# Designing a nanobody against a DUF2203 domain-containing protein

The target is a DUF2203 domain-containing protein from a Gemmatimonadota bacterium.

Target sequence: MTRKSDVRFFTVEEANRTLPLVSRIMADIVEENDRLQELLPTLKEARMRARRNPAASEELEVLRADVATISARLEGYLKELGQIGCVFKGPQGLVDFYSMREGRPIYLCWRYGEDQVRYWHELNGGFSGRLELESELMTSS

Starting nanobody, numbered sequentially rather than by an antibody scheme: EVQLVESGGGLVQAGGSLRLSCVASGITLEYAERAWYRQPPGNERDWVATIRGGITRYADSVKGRFTVSRDNAKNTLYLQMNSLEPEDTATYYCWDGWFGIWGQGTLVTVSS

Here is the predicted structure of the unmutated complex.
């Protein structure tokens, strides 16, 4: 509560060390989102039926409970990402890590499936605006 | 198919207050990022405020004057704007980080 403004800043190496865990969480998110996407058309139809016929509301309530269960799991996974200190940026698997570049905050940017953190962008930028990390930062001596 | 609809904009005198709403037509997740941005006339879209898991962050220009909040039961994101200044004049957009989408915007005009 009292550390609302405190943000963990990552080096590239620190961010890369989280990826085995972050990748596992992202796999779970993708799986639950697939289940959610499968239910959404059925839920939409059940809403229409219940609107036209209130006696049909039992089907809608069962589907709402299923969606609530999936949502609770997704919330747990998103909370786990936040506890690591990274920021979920969309179901396409985008994850940002706060970092510093030349004395200012930026995001290190990783997409689920990439083997390591190779990109960054400004805080107000996005995936399409991401830039590759300089080769000297990627190369060990 | 999923849409965000902002409302609550309008004309207000400097020093006044407005409350903006953003209603989502689909499920929203508390631990996904939700945000407000604004686009002043003739300018680029600027970040205003973010909420994620009850943690809020604000642009320096609005700290102490604006408050972002959410009502999960209504799938609604709010922006309470107090002590409005003419520089706050803009079209305000909400953003949902789970879906990666923007709303259509609501115009706020602050007159002197």
């Amino acid at each position: 509560m009292t550390r609302k403004s405190d943000v963990r800043f990552f080096t590239v190496e620190e961010a890369n060390r989280t990826l085995p865990l972050v990748s596992r969480i992202m796999a779970d998110i993708v799986e639950e989102n697939d289940r959610l996407q499968e239910l959404l058309p059925t839920l939409k139809e059940a809403r229409m039926r219940a609107r036209r016929n209130p006696a049909a509301s039992e089907e809608l309530e069962v589907l709402r409970a299923d969606v609530a269960t999936i949502s609770a799991r997704l919330e747990g996974y998103l909370k786990e990402l936040g506890q690591i200190g990274c920021v979920f940026k969309g179901p396409q698997g985008l994850v940002d890590f706060y970092s510093m570049r030349e004395g200012r905050p930026i995001y290190l940017c990783w997409r689920y499936g990439e083997d390591q953190v190779r990109y960054w962008h400004e805080l107000n930028g996005g995936f399409s605006g991401r830039l590759e990390l300089e080769s000297e930062l990627m190369t060990s001596s | 198919e999923v849409q965000l609809v902002e409302s609550g904009g309008g004309l207000v005198q400097a020093g006044g207050s407005l409350r903006l709403s953003c209603v989502a037509s689909g499920i929203t997740l508390e631990y996904a990022e939700r945000a407000w941005y604004r686009q002043p006339p003739g300018n680029e879209r600027d970040w205003v405020a973010t909420i994620r898991g009850g943690i809020t962050r604000y642009a320096d220009s609005v700290k102490g004057r604006f408050t972002v909040s959410r009502d999960n039961a209504k799938n609604t994101l709010y922006l309470q704007m107090n002590s409005l200044e003419p520089e706050d004049t803009a079209t305000y957009y909400c953003w949902d980080g789970w879906f990666g989408i923007w709303g259509q915007g609501t115009l706020v005009t602050v007159s002197s």

All structures and effects on binding described here are computed predictions, not laboratory measurements.

## CDR1 and its neighbors on the target

The E33Q mutant is much less likely to bind than the starting design, by the model. E33, in the nanobody's CDR1, forms a salt bridge with K89 in a target loop. Glutamine has nearly the same size and shape but no charge, and with it the model cannot place the nanobody reliably. The charge pairing therefore seems important for holding the complex together.

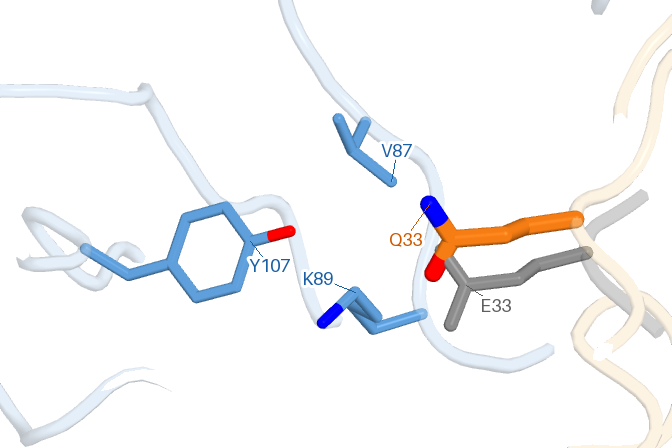
E33Q near target V87, K89 and Y107, with the old side chain in gray, the new one in orange and target residues in blue. Dashes in these pictures mark polar contacts in a single prediction; the discussion ignores those that don't recur across predictions.

Y31G, also in CDR1, makes binding less likely in the model. The tyrosine lies against L78 and K79 on a target helix, while its backbone donates or accepts a hydrogen bond with target E75. Glycine keeps that bond but has no side chain to cover the helix. The nanobody's W98 gains a hydrogen bond to target N33 and a contact with L78, apparently too little to compensate.

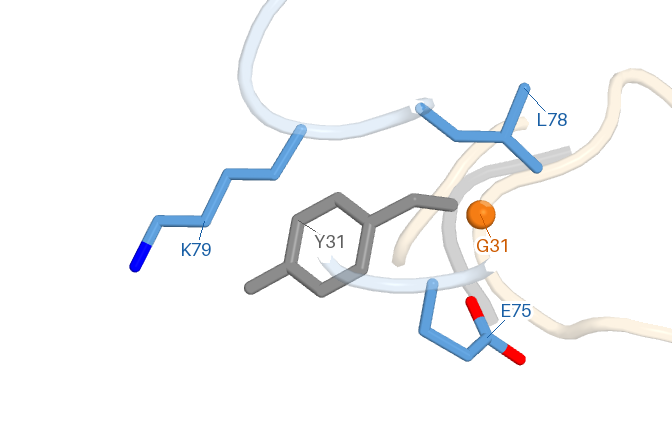
Y31G beside target E75, L78 and K79.

With A32F, the model finds the nanobody far less likely to bind. The small CDR1 alanine only grazes target L78, and the phenylalanine mutant has no dependable docked position. A bulky ring may crowd the interface or distort the loop, but there are no new contacts from which to tell.

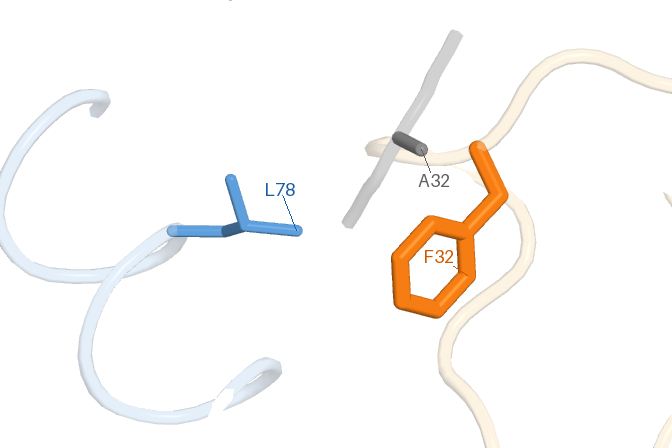
A32F next to target L78.

The Y31M mutant is predicted to be less likely to bind. Methionine still reaches target L78, but loses the K79 contact and the backbone hydrogen bond to E75. The nanobody shifts, parting its L29 from L78 and breaking its E33 salt bridge with K89. Its I27 now meets target L36, while its R52 and W98 form hydrogen bonds to the target's F88 backbone and N33, respectively. These gains seem a poor exchange, and hydrophobicity alone does not appear sufficient at position 31.

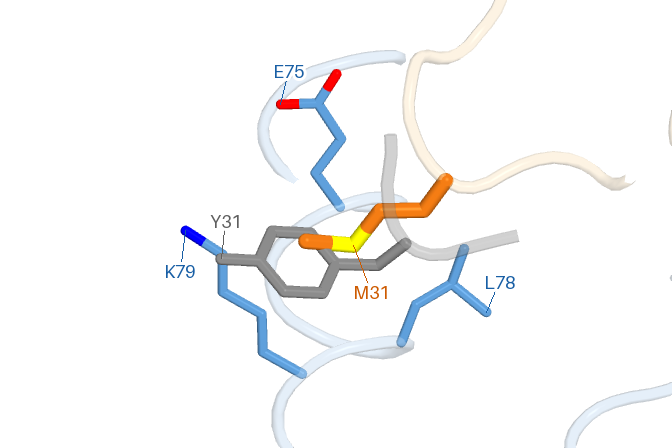
Y31M with target E75, L78 and K79.

## The hydrophobic patch and the start of CDR1

W98H leaves the modelled likelihood of binding about the same. The CDR3 tryptophan rests on a largely hydrophobic patch formed by target I29, N33, L74 and F88. Histidine loses I29, keeps the others and adds a hydrogen bond to N33, while the nanobody's R52 gains one to the backbone of target C86. The polar gains may offset the smaller ring's shorter reach. The starting sequence remains the best design so far.

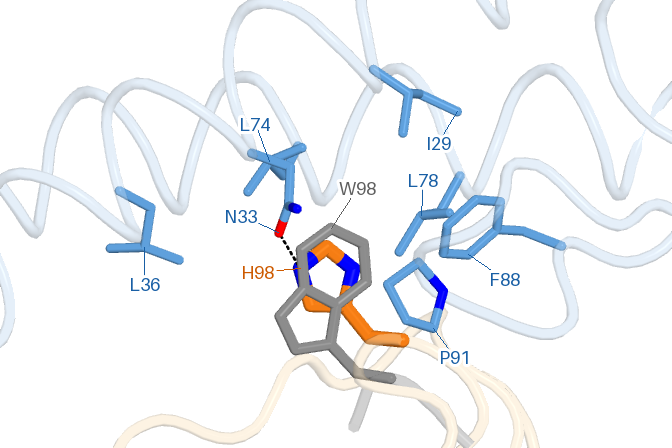
W98H among target I29, N33, L74 and F88.

The T28V mutant is more likely to bind, by the model, and becomes the best design so far. This CDR1 threonine only brushes target E75, and valine is just as peripheral, lightly touching S71 and E75. The clearer changes occur elsewhere: the nanobody's I27 settles against target L36 and S71, and its W98 reaches L78. Exchanging a hydroxyl for a methyl group may help seat the loop, although valine's own contacts do not explain the gain.

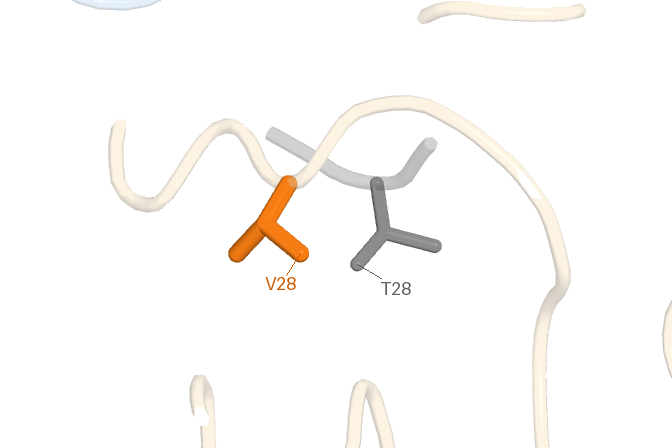
T28V, with no target residue close enough to be drawn.

Adding W98F makes the nanobody more likely still to bind in the prediction. Phenylalanine touches the same target residues as tryptophan does in this background: I29, N33, L74, L78 and F88. The binding position shifts, however. The nanobody's I27 trades target S71 for V67, its E33 lies more closely along K89, and its framework residue W47 meets target N124. A compact, nonpolar ring plausibly fills the patch while letting the surrounding surfaces fit better. T28V+W98F is now the best design so far and the basis for further mutation.

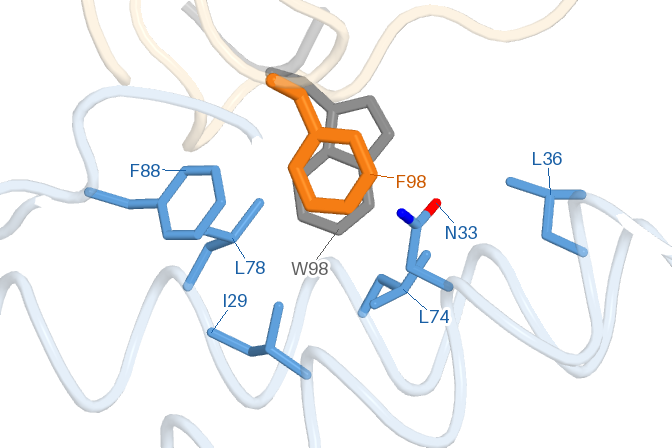
W98F among target I29, N33, L36, L74, L78 and F88.

## CDR2 and the helix-facing side of CDR1

By the model, G53A is about as likely to bind as the best design so far. Neither glycine nor alanine makes a consistent target contact at this CDR2 position. The added methyl group appears to be tolerated without contributing anything, and it is not carried forward.

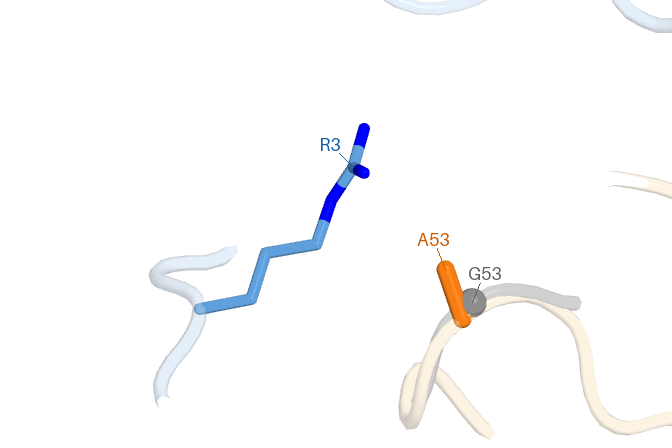
G53A with target R3.

The model rates L29G as less likely to bind. The CDR1 leucine nestles against S71, L74, E75 and L78 along the target helix. Glycine gives up all of this side-chain packing and makes a backbone hydrogen bond to E75. Nearby, the nanobody's I27 gains a backbone hydrogen bond to S71 but loses target V67. The new bonds probably cannot replace the nonpolar surface that leucine buries.

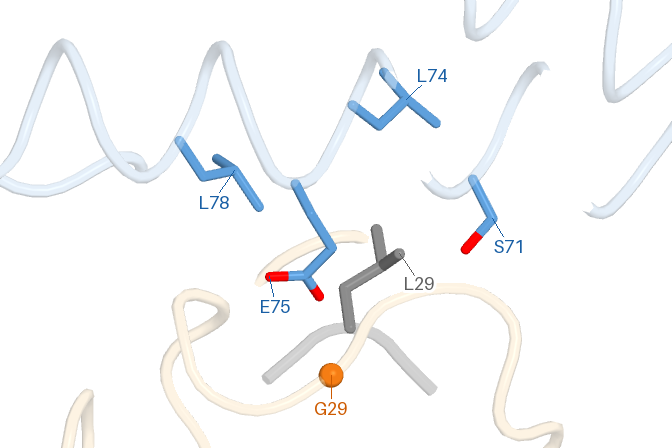
L29G against target S71, L74, E75 and L78.

Y31T produces little change in the computed likelihood of binding. Threonine retains the backbone hydrogen bond to target E75 and the contacts with L78 and K79. It also lies against E75 and makes a further hydrogen bond to it, although the nanobody's L29 loses touch with L78. An aromatic ring thus seems dispensable here. What tyrosine and threonine share, and glycine and methionine lack, is contact with K79 alongside L78 and the E75 backbone bond. With no advantage to the mutation, Y31 stays.

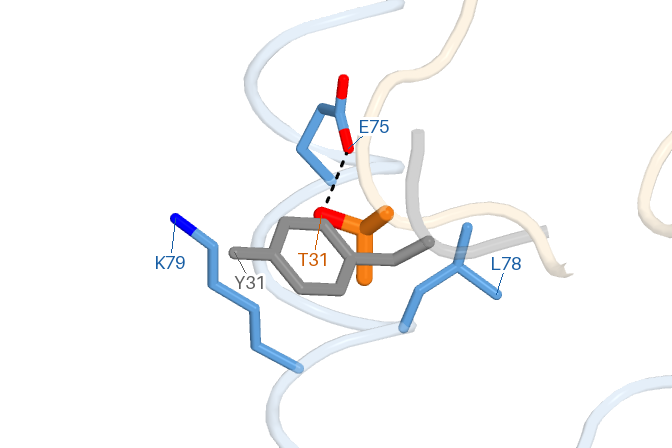
Y31T beside target E75, L78 and K79.

## Side-chain shape in CDR3 and CDR2

The F98T mutant is far less likely to bind, according to the model. The CDR3 phenylalanine spans target I29, N33, L74, L78 and F88, whereas the threonine mutant yields no trustworthy arrangement of the complex. A short, partly polar side chain is presumably unable to cover this broad patch.

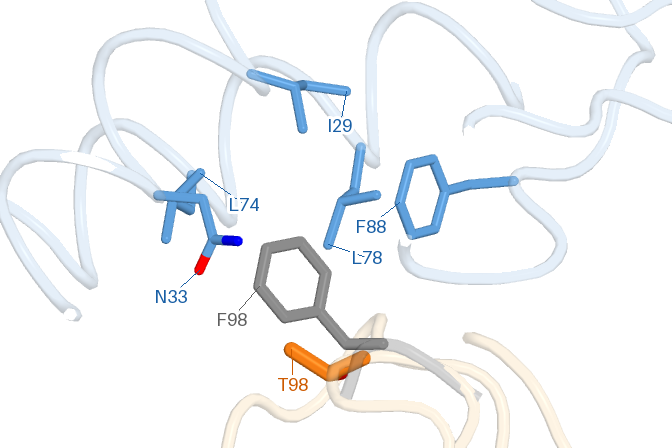
F98T, laid onto the earlier design's pose, with target I29, N33, L74, L78 and F88.

F98A also makes predicted binding much less likely. The nanobody moves, and alanine makes only glancing contact with target F88 and P91. The contacts with helical I29, N33, L74 and L78 disappear, suggesting that the ring serves as an anchor.

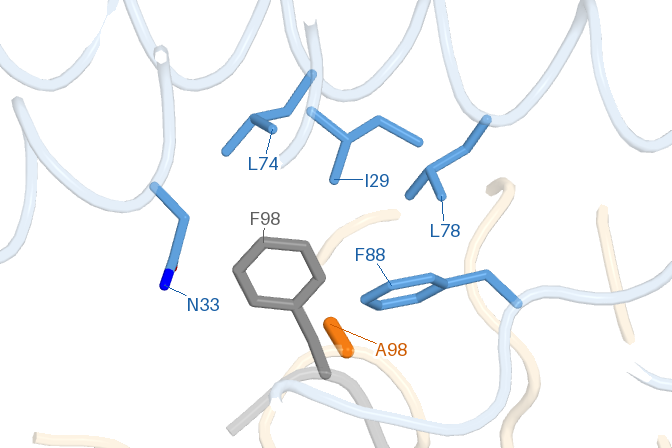
F98A with target I29, N33, L74, L78 and F88.

For R57L, the model sees about the same likelihood of binding. In the best design so far, this CDR2 arginine leans on the target's Y98 and L123 and forms a hydrogen bond to its Y107. Leucine keeps the Y98 contact and picks up target V7 in place of the others. Either a charged or a nonpolar side chain seems workable beside this strand, and R57 is retained.

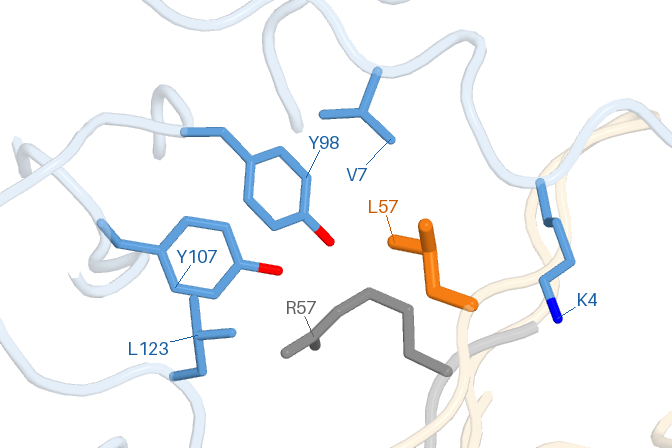
R57L near target V7, Y98, Y107 and L123.

With F98I, the modelled nanobody is much less likely to bind. Phenylalanine's fit between the target helices and F88 gives way to a complex that the model cannot settle on. Isoleucine is strongly hydrophobic, so the result points to shape: a chain that branches close to the backbone probably cannot mimic a flat ring.

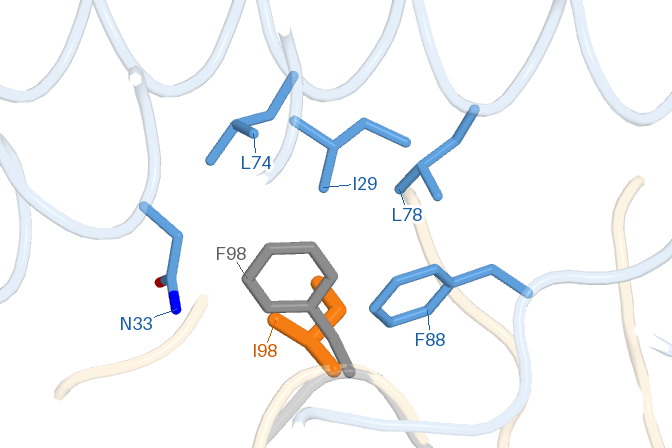
F98I, laid onto the earlier design's pose, with target I29, N33, L74, L78 and F88.

Binding is likewise far less likely for F98V, by the model, which again finds no reliable placement. Valine branches like isoleucine and has even less reach toward the patch that phenylalanine covers. Across the mutants at nanobody position 98, only the aromatic side chains, including the polar histidine, preserve the predicted interface.

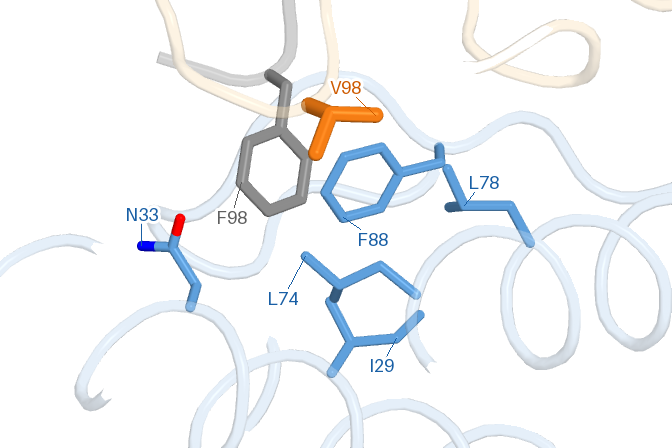
F98V with target I29, N33, L74, L78 and F88.

## CDR1 against the target helix

L29H is less likely to bind in the model. Histidine keeps leucine's contacts with target S71, L74 and L78, and replaces the packing against E75 with a hydrogen bond. Elsewhere, the nanobody's I27 loses target V67, its F98 loses target I29, and its F99 loses target L36. A rigid, polar ring may seat the loop differently and loosen the neighboring hydrophobic contacts. As with glycine, a new bond to E75 does not appear to make up for losing leucine.

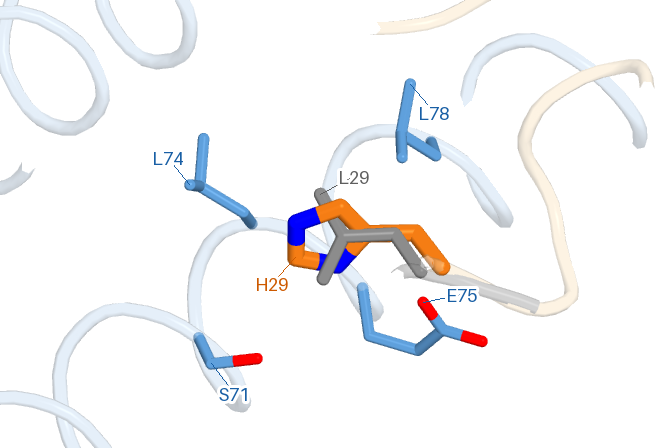
L29H against target S71, L74, E75 and L78.

## The complete interface

The best design overall is T28V+W98F. By the model it is more likely to bind than the starting nanobody, and its interface is predicted with moderate confidence.

Final sequence: EVQLVESGGGLVQAGGSLRLSCVASGIVLEYAERAWYRQPPGNERDWVATIRGGITRYADSVKGRFTVSRDNAKNTLYLQMNSLEPEDTATYYCWDGFFGIWGQGTLVTVSS

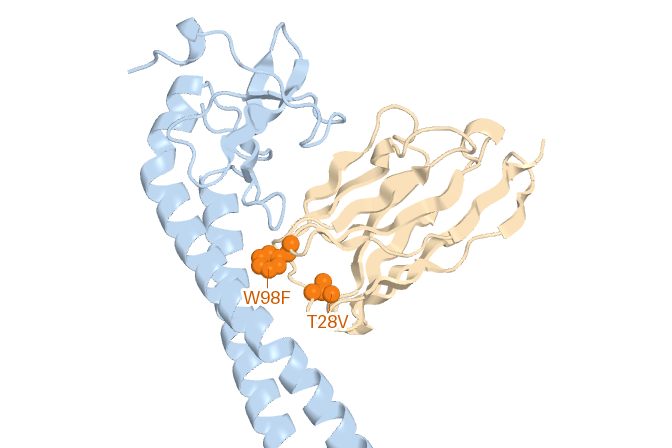
The final complex, with the target in pale blue, the nanobody in pale orange and the side chains that differ from the start as orange spheres.

The predictions favor an aromatic anchor at nanobody position 98, set against target I29, N33, L74, L78 and F88. Phenylalanine does best among the residues tried, while alanine, threonine, valine and isoleucine are strongly disfavored. Beside it, the nanobody's F99 touches target L36 and its G97 forms a backbone hydrogen bond with target G90, though neither position was varied.

In CDR1, the model prefers leucine at 29 to lie along the target helix, and a negative charge at 33 to pair with target K89. Position 31 accepts tyrosine or threonine, both of which cover L78 and K79 while the backbone at 30 and 31 bonds to E75. Valine is favored over threonine at 28, perhaps by helping the nanobody's I27 reach the target, and alanine over bulky phenylalanine at 32. CDR2 tolerates the substitutions tried at 53 and 57. The predictions argue against neutralizing the nanobody's E33, stripping side chains from the helix-facing positions, or giving up well-fitted hydrophobic contacts for an extra hydrogen bond.